# Nanobody variants against a Mesotoga coil containing protein

The target was a coil containing protein from Mesotoga.

Target sequence: MIIVSKEELLAFKKLDLLYQMNLLQEQSVRLERKYDCSLEEFRSLVTDSDENYEMWDDLIEWEACNSALLEVRSMLERINAEDIEVR

Starting nanobody sequence: EVQLVESGGGLVQPGGSLTLSCAASGFTFSNYGAAWYRQAPGKKRELVAGVLDSGLLKYMDSVKGRFTISRDNAKNSVYLQMNSLRAEDTAVYYCAAKTPSGYGILIEYWGQGTLVTVSS

Predicted complex (target, then binder):
């Protein structure tokens, strides 16, 4: 039998979120290196390009990564403020 | 779990119209990009149209002016309006999105596909 407190569950969740944030940041950096630009600049490049499906697919991935980072950061802030419910 | 469900495919004559729908559960389109892909028999899958959270749109050249992608955030759905259909548009159409799966890994999710047949 394993007994885990609320505090231990929150600590594990926080470590999990920090790990996710690190992986998403690494993915964002790989895309920055691939195109040698920021996401904002990349949006303009994709808009101006014709028939570059690789860039479109990468833009979808980069946007999803950026949105996920914002979500993970929000969850970490809520844990630090104890504004969460353990279920 | 993330689910994408396509609907609206069918048999249509050349010059006809269809509206494809993609309803999502387990995530919100408004935070992620969504796209329609298609795969014709014996051919590789190709991007048909995409829409981003920012509103940026992309279409393959052969469908520009005929197809319109749109999203309805209130219904958590993405649509593909297909007009002036041609035999070459015959394919299975797939809705796709990318979402986190946990541990920071991004997974591309696909629907089951909906068949569009354009035939006399």
């Amino acid at each position: 039998m394993i007994i885990v407190s609320k505090e231990e569950l929150l600590a594990f969740k926080k470590l999990d979120l920090l790990y996710q944030m690190n992986l998403l940041q690494e993915q964002s950096v790989r895309l920055e290196r691939k195109y040698d630009c920021s996401l904002e600049e990349f949006r303009s490049l994709v808009t101006d390009s014709d028939e570059n499906y690789e860039m479109w697919d990468d833009l979808i991935e980069w946007e999803a990564c950026n949105s996920a980072l914002l979500e993970v950061r929000s969850m970490l802030e809520r844990i630090n403020a104890e504004d969460i419910e353990v279920r | 779990e993330v689910q994408l469900v396509e609907s609206g495919g069918g048999l249509v004559q050349p010059g006809g119209s269809l509206t494809l729908s993609c309803a999502a559960s387990g995530f919100t389109f408004s935070n992620y990009g969504a796209a329609w892909y298609r795969q014709a028999p014996g051919k590789k899958r190709e991007l048909v149209a995409g829409v981003l959270d920012s509103g940026l749109l992309k279409y393959m050249d052969s469908v520009k002016g005929r197809f319109t992608i749109s999203r309805d955030n209130a219904k958590n759905s993405v649509y593909l309006q297909m007009n002036s259909l041609r035999a070459e548009d015959t394919a299975v159409y797939y809705c796709a999105a990318k979402t986190p799966s946990g541990y920071g890994i991004l997974i591309e999710y696909w629907g089951q596909g909906t068949l569009v047949t354009v035939s006399s």

Everything said here about structures and binding outcomes comes from computational predictions, not from measurements.

## CDR3 and CDR1 at the target surface

The first design changed L to Y at position 106 of the nanobody (numbered sequentially along each chain), where the CDR3 leucine lay against target L24, Q27 and C65. Carrying this mutation, the modelled complex appeared less stable than the starting one. The variant could not be placed reliably, so it is only a guess that tyrosine was too bulky or polar here. The starting sequence remained the working design.

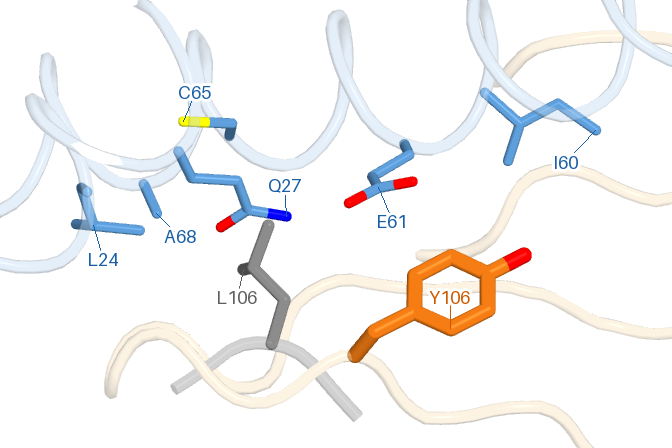
L to Y at position 106, with the old side chain in gray, the new one in orange and target residues, including L24, Q27 and C65, in blue. Only one of the repeated predictions is pictured each time, with dashes for its possible hydrogen bonds; a bond that most other predictions lack is treated as absent in the text.

In CDR1, G to I at position 33 replaced a glycine that just grazed target I60. This variant was predicted to lose affinity and was set aside. No dependable pose emerged, but a branched side chain may have needed room, or a backbone shape, that the glycine site did not offer.

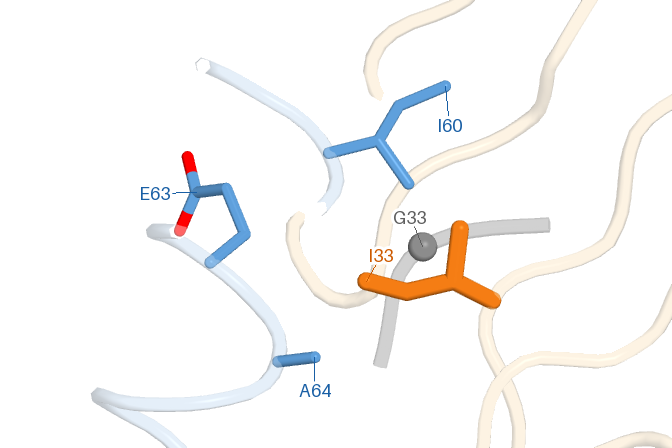
G to I at position 33, with target I60, E63 and A64.

The next design changed L to S at position 106, again replacing the leucine beside target L24, Q27 and C65. Its binding was computed to be weaker than that of the working design, and its contacts were uncertain. Since a small polar residue and a large aromatic one both fell short, the site probably suited a medium-sized hydrophobic side chain. Leucine stayed.

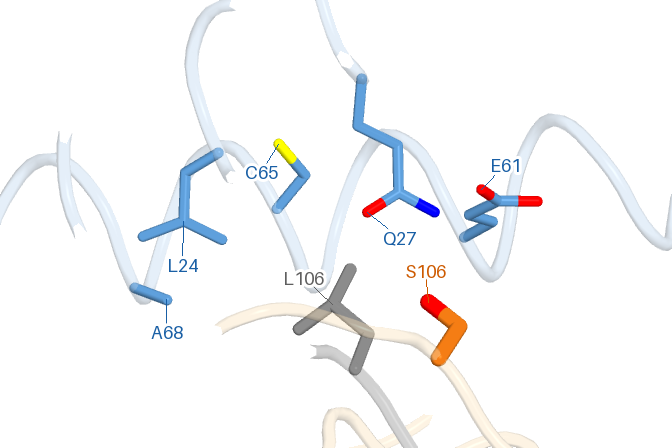
L to S at position 106, with target L24, Q27 and C65.

G to Y at position 104 added a ring where the glycine had only skimmed target Q20, L23, L24 and Q27. The predicted hold on the target was neither tighter nor looser. With no trustworthy pose, there was no evidence that the ring had found a use for those neighbors, and glycine was kept.

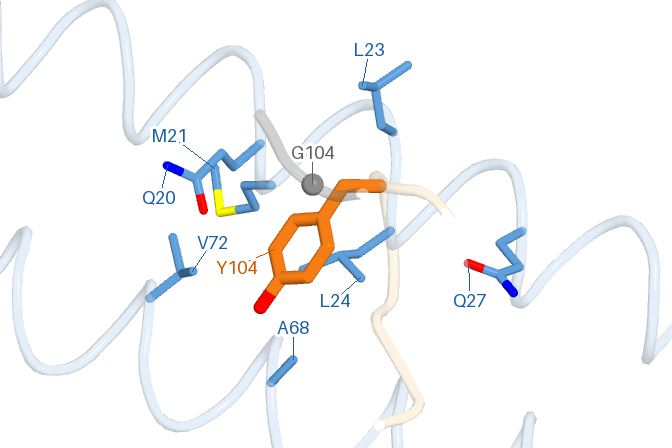
G to Y at position 104, with the variant laid onto the earlier design's pose near target Q20, L23, L24 and Q27.

Next door, Y to F at position 103 removed the hydroxyl from a ring resting on target D16 and Y19. The variant was expected to bind on par with the working design and was not adopted. Its placement was unresolved, though the tie suggested that the hydroxyl contributed little in this background.

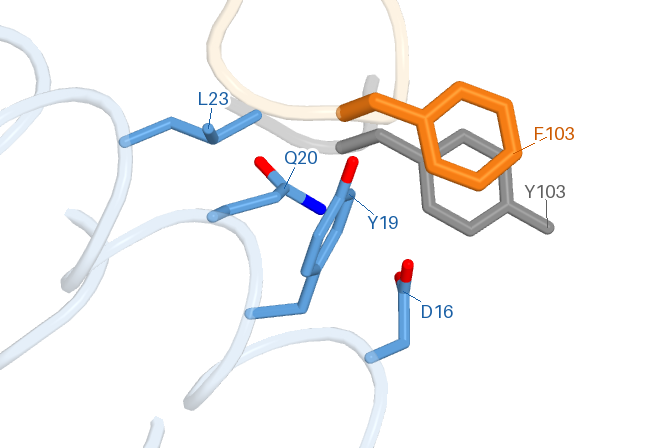
Y to F at position 103, with target D16, Y19, Q20 and L23.

K to R at position 98 altered a lysine that lay against target I60 and E61 and formed a salt bridge with the latter. The prediction rated the mutation as likely detrimental to binding, so lysine stayed. The arginine's contacts could not be established. Because the positive charge was preserved, its larger, flatter end was a plausible cause.

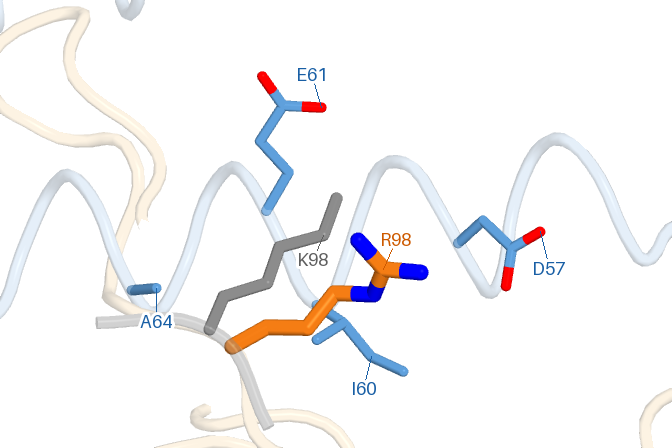
K to R at position 98, with the variant laid onto the earlier design's pose near target D57, I60 and E61.

## The periphery of target W56 and I60

In CDR2, L to V at position 57 shortened a residue in marginal contact with target W56. With valine there, the modelled complex appeared as stable as that of the working design. The valine made no consistent contact with the target, so there was probably little at stake, and the mutation was not kept.

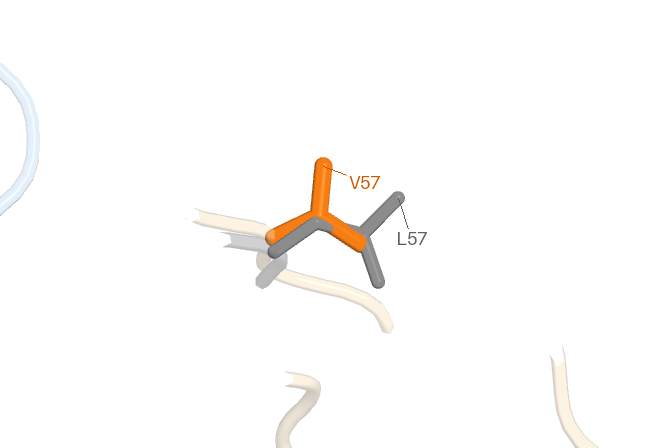
L to V at position 57, with no target residue close enough to be drawn.

V to L at position 51 lengthened another CDR2 residue that only brushed target W56. The variant was predicted to keep about the same affinity. It yielded no reliable pose to explain the tie, and the working design retained valine.

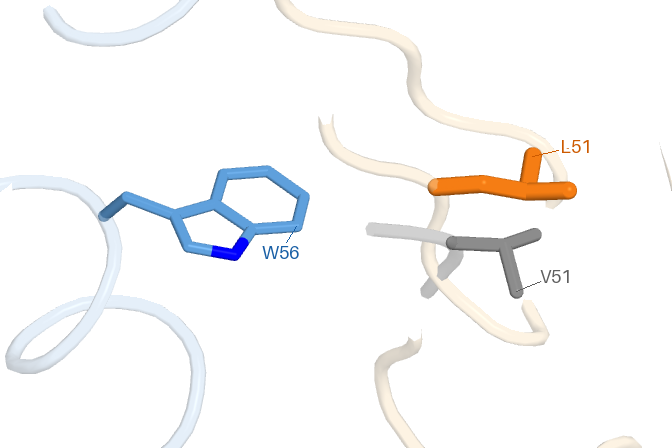
V to L at position 51, with target W56.

A to G at position 35 removed a CDR1 methyl group from a residue that scarcely reached target I60. Computed binding was on par with that of the working design. Glycine had no lasting target contact, and presumably so faint a touch cost little to lose. Alanine stayed.

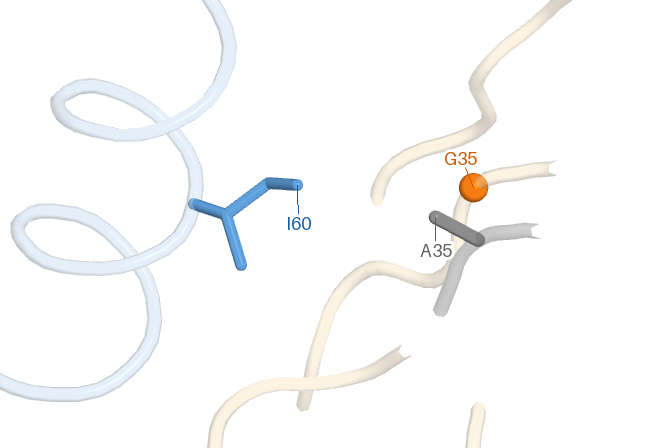
A to G at position 35, with target I60.

## CDR3 position 100 and the CDR2 face

P to A at position 100 replaced a CDR3 proline that sat against target A68. The predicted effect was a tighter hold, and this became the working design. Alanine itself only grazed target A64, while binder L56 gained contact with target T47 and binder Y32 lost its contact with target A64. Removing proline's backbone constraint may have let the nanobody settle differently, since the alanine's own contact hardly explained the gain.

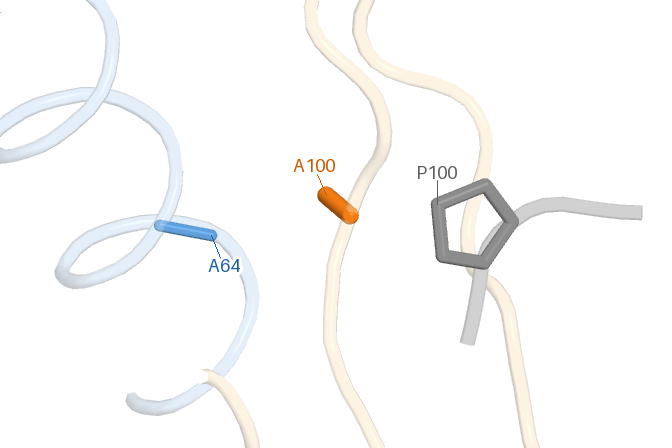
P to A at position 100, with the old binder laid onto the new pose near target A64.

On that background, G to W at position 50 put the largest side chain where glycine had lightly touched target W56. The variant was expected to bind more weakly than the working design and was dropped. The tryptophan did meet target W56, L59 and I60, and hydrogen bonds appeared elsewhere. However, binder L52 lost contact with target W56, binder Y37 with target Y53, and binder L56 with target T47, while binder D61 came near the like-charged target E51. The ring seemed to win its contacts at the expense of existing ones.

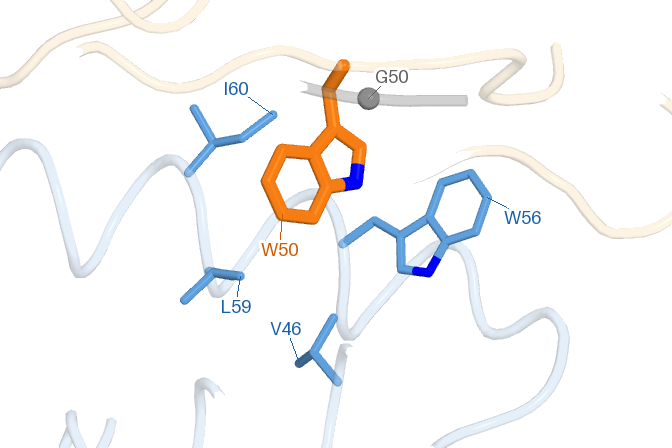
G to W at position 50, with target V46, W56, L59 and I60.

K to F at position 58 replaced a lysine that leaned on target V46 and W56 and hydrogen-bonded to the V46 and S49 backbones and the S49 side chain. In the model this was likely detrimental to binding, and lysine was retained. Phenylalanine preserved the packing against target V46 and W56 but none of the hydrogen bonds. The lysine apparently did two jobs, covering nonpolar surface with its carbon chain while its amino group held the end of a target helix and the adjoining loop.

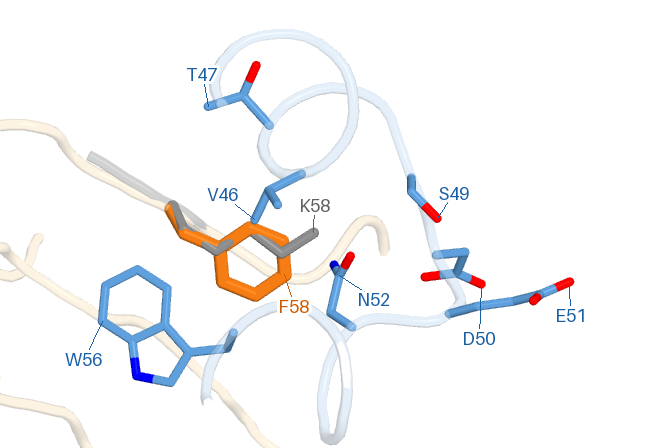
K to F at position 58, with target residues including V46, S49 and W56.

## CDR1 and the base of CDR3

A to M at position 34 enlarged a CDR1 residue with only a glancing contact to target W56. Carrying methionine, the modelled complex appeared more stable, and the mutation joined A100 in the working design. Methionine still hardly reached W56. The new contacts lay elsewhere: binder L56 met target L59, binder K58 hydrogen-bonded to the backbone of target D50, and the backbone of binder D61 also bonded to D50. The benefit was probably indirect, perhaps through packing within the nanobody.

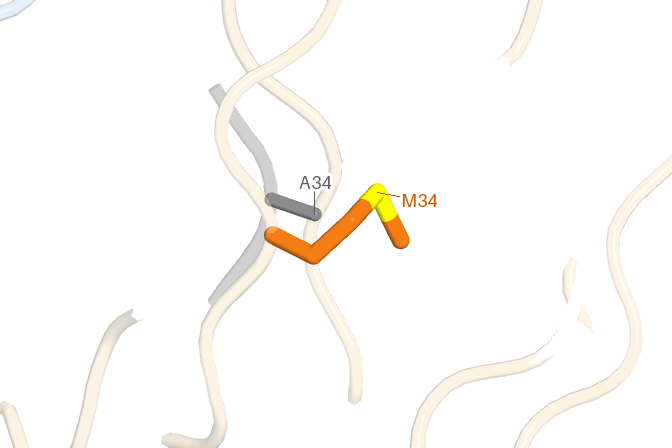
A to M at position 34, with no target residue near enough to be drawn.

T to I at position 99 swapped a small polar residue, in faint contact with target I60 and A64, for a larger hydrophobic one. The variant was predicted to lose a great deal of affinity and was discarded. Isoleucine found no stable partner, and the pose shifted. Binder Y37, L56 and K58 lost their packing against target Y53, L59 and V46, respectively. Although binder Y32 regained target A64, binder D53 and D61 approached the like-charged target E63 and E51. Threonine may have supported a CDR3 shape on which the wider fit depended.

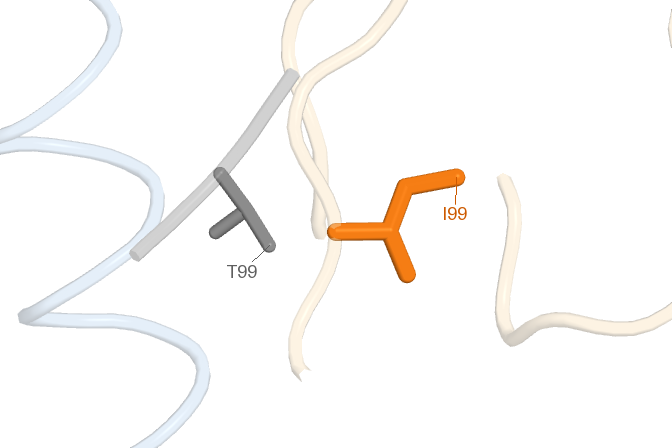
T to I at position 99, with the old binder laid onto the new pose and no target residue close enough to be drawn.

K to R at position 98 was then tried with A100 and M34 in place, where the lysine formed a salt bridge with target D57 and lay against target I60. Computed binding was far weaker than that of the working design, so lysine stayed. Arginine kept both interactions. The backbone of binder G104 gained a hydrogen bond to target Q27, and that of binder D61 lost its bond to target D50. These changes did not explain so large a drop, but arginine had now been disfavored in both backgrounds.

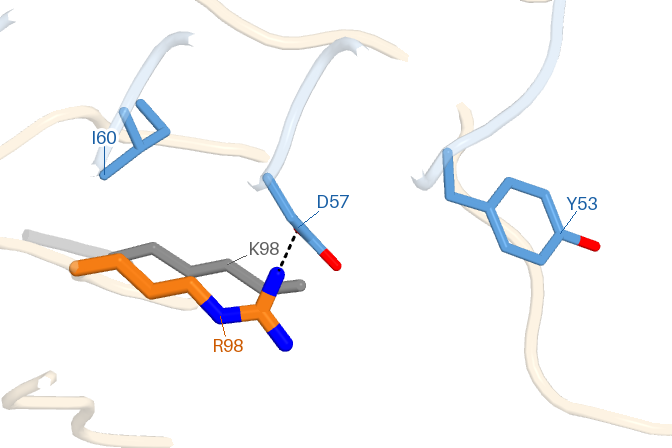
K to R at position 98, with target Y53, D57 and I60.

## Nonpolar side chains of CDR2 and CDR3

L to V at position 52 trimmed a CDR2 leucine nestled against target W56, L59 and E63. The variant was expected to show much weaker binding and was not kept. Valine reached the same residues, but binder K58 and D61 lost their hydrogen bonds with target D50, and binder M60 lost contact with target E51. Possibly the shorter side chain could maintain its contacts only by drawing the neighboring surface out of position.

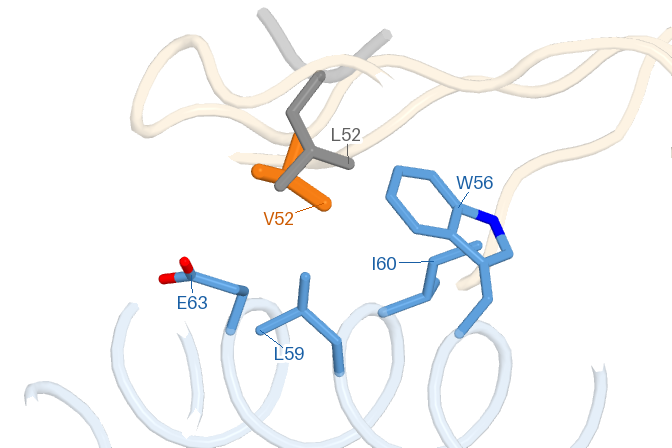
L to V at position 52, with target W56, L59, I60 and E63.

V to F at position 51 introduced a ring in place of the valine at the fringe of target W56. The modelled hold became looser, and valine stayed. Phenylalanine's contact with W56 was just as slight, and binder K58 lost its hydrogen bond to the backbone of target D50. Leucine had been tolerated here in the starting background, so the site may have had room for modest growth but not for a rigid ring.

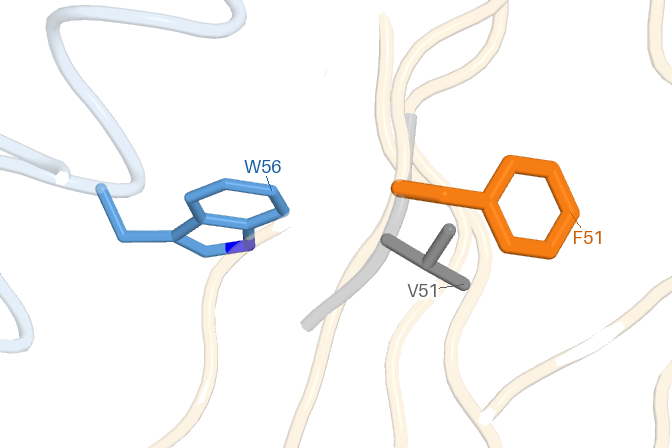
V to F at position 51, with target W56.

L to G at position 106 removed the CDR3 leucine's side chain, which in the working design now rested on target D57. The prediction marked this as likely very detrimental to binding, so leucine was kept. Glycine made no persistent target contact, and binder D61 lost its backbone hydrogen bond to target D50. Together with the tyrosine and serine results, this suggested that leucine's size and nonpolar shape mattered, perhaps for bracing CDR3 as well as for touching the target.

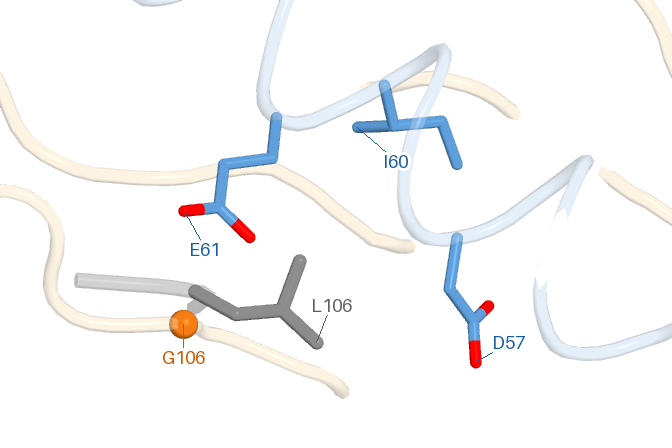
L to G at position 106, with target D57, I60 and E61.

L to F at position 56 replaced a CDR2 leucine lying against target R43 and L59. With phenylalanine, the modelled complex appeared more stable, and this became the working design. The ring kept those partners and also reached target V46 and W56. In CDR3, binder G104 gained a backbone hydrogen bond to target E61, and binder L106 gained contact with target I60. The broader side chain probably covered this largely hydrophobic patch more fully.

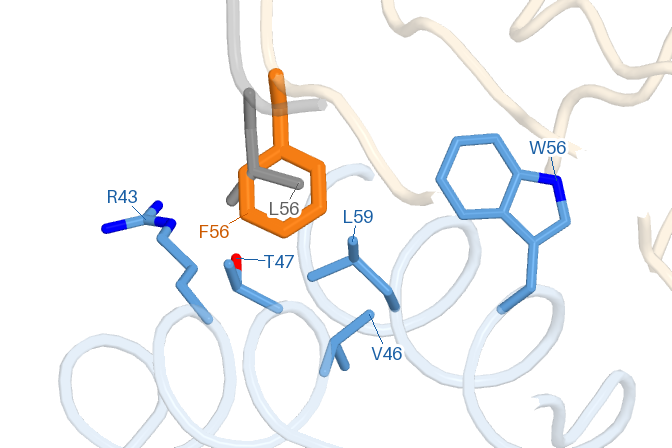
L to F at position 56, with target R43, V46, T47, W56 and L59.

## The interface as a whole

The best design combined A to M at position 34, L to F at position 56 and P to A at position 100. Its predicted binding was far better than that of the starting nanobody, though confidence in the modelled interface was only moderate.

Final nanobody sequence: EVQLVESGGGLVQPGGSLTLSCAASGFTFSNYGMAWYRQAPGKKRELVAGVLDSGFLKYMDSVKGRFTISRDNAKNSVYLQMNSLRAEDTAVYYCAAKTASGYGILIEYWGQGTLVTVSS

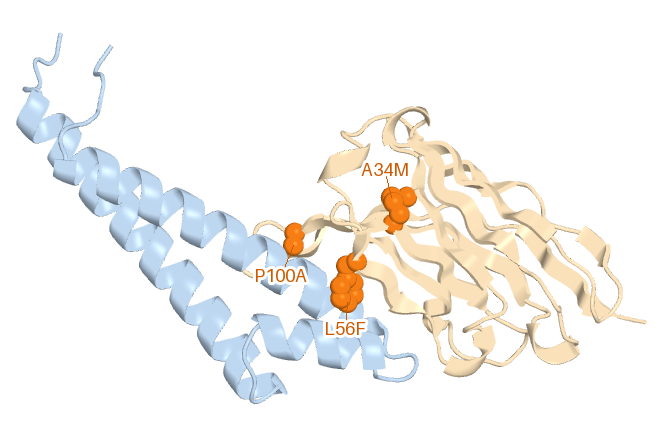
The whole final complex, with the target in pale blue, the binder in pale orange and the side chains that differ from the start as orange spheres.

The predictions favored a binder that surrounded target W56 and its neighbors with nonpolar surface. Binder A35, L47, L52, F56 and K58 all met W56, with L52 and F56 also covering target L59, while framework residues Y37 and L47 covered target Y53. Among the residues tried, position 56 did best with an aromatic ring and position 52 with the full reach of leucine. Position 58 favored lysine, which could both pack and donate hydrogen bonds to the backbones of target V46 and S49. Nearby, binder M60 and D61 met the target loop at E51 and D50, although D61 also brought a like charge close to D50.

In CDR3, the predictions favored lysine at position 98, paired with target D57, and leucine at position 106, against target D57 and I60. Alanine was preferred to proline at position 100 and ended up against target I60 and E61. The backbones of binder G104 and I105 hydrogen-bonded to target E61, while binder Y103 bonded to target Q20 and lay against target L23 and L24. Methionine at position 34 and threonine at position 99 were favored despite little direct contact, probably as structural support.

The changes to avoid, by these predictions, were added bulk such as isoleucine at binder position 33 or 99, tryptophan at 50 and phenylalanine at 51, along with loss of the amino group at 58 and tyrosine, serine or glycine at 106. Even conservative swaps carried risk: arginine at 98 and valine at 52 could keep their local contacts and still be predicted to bind far more weakly.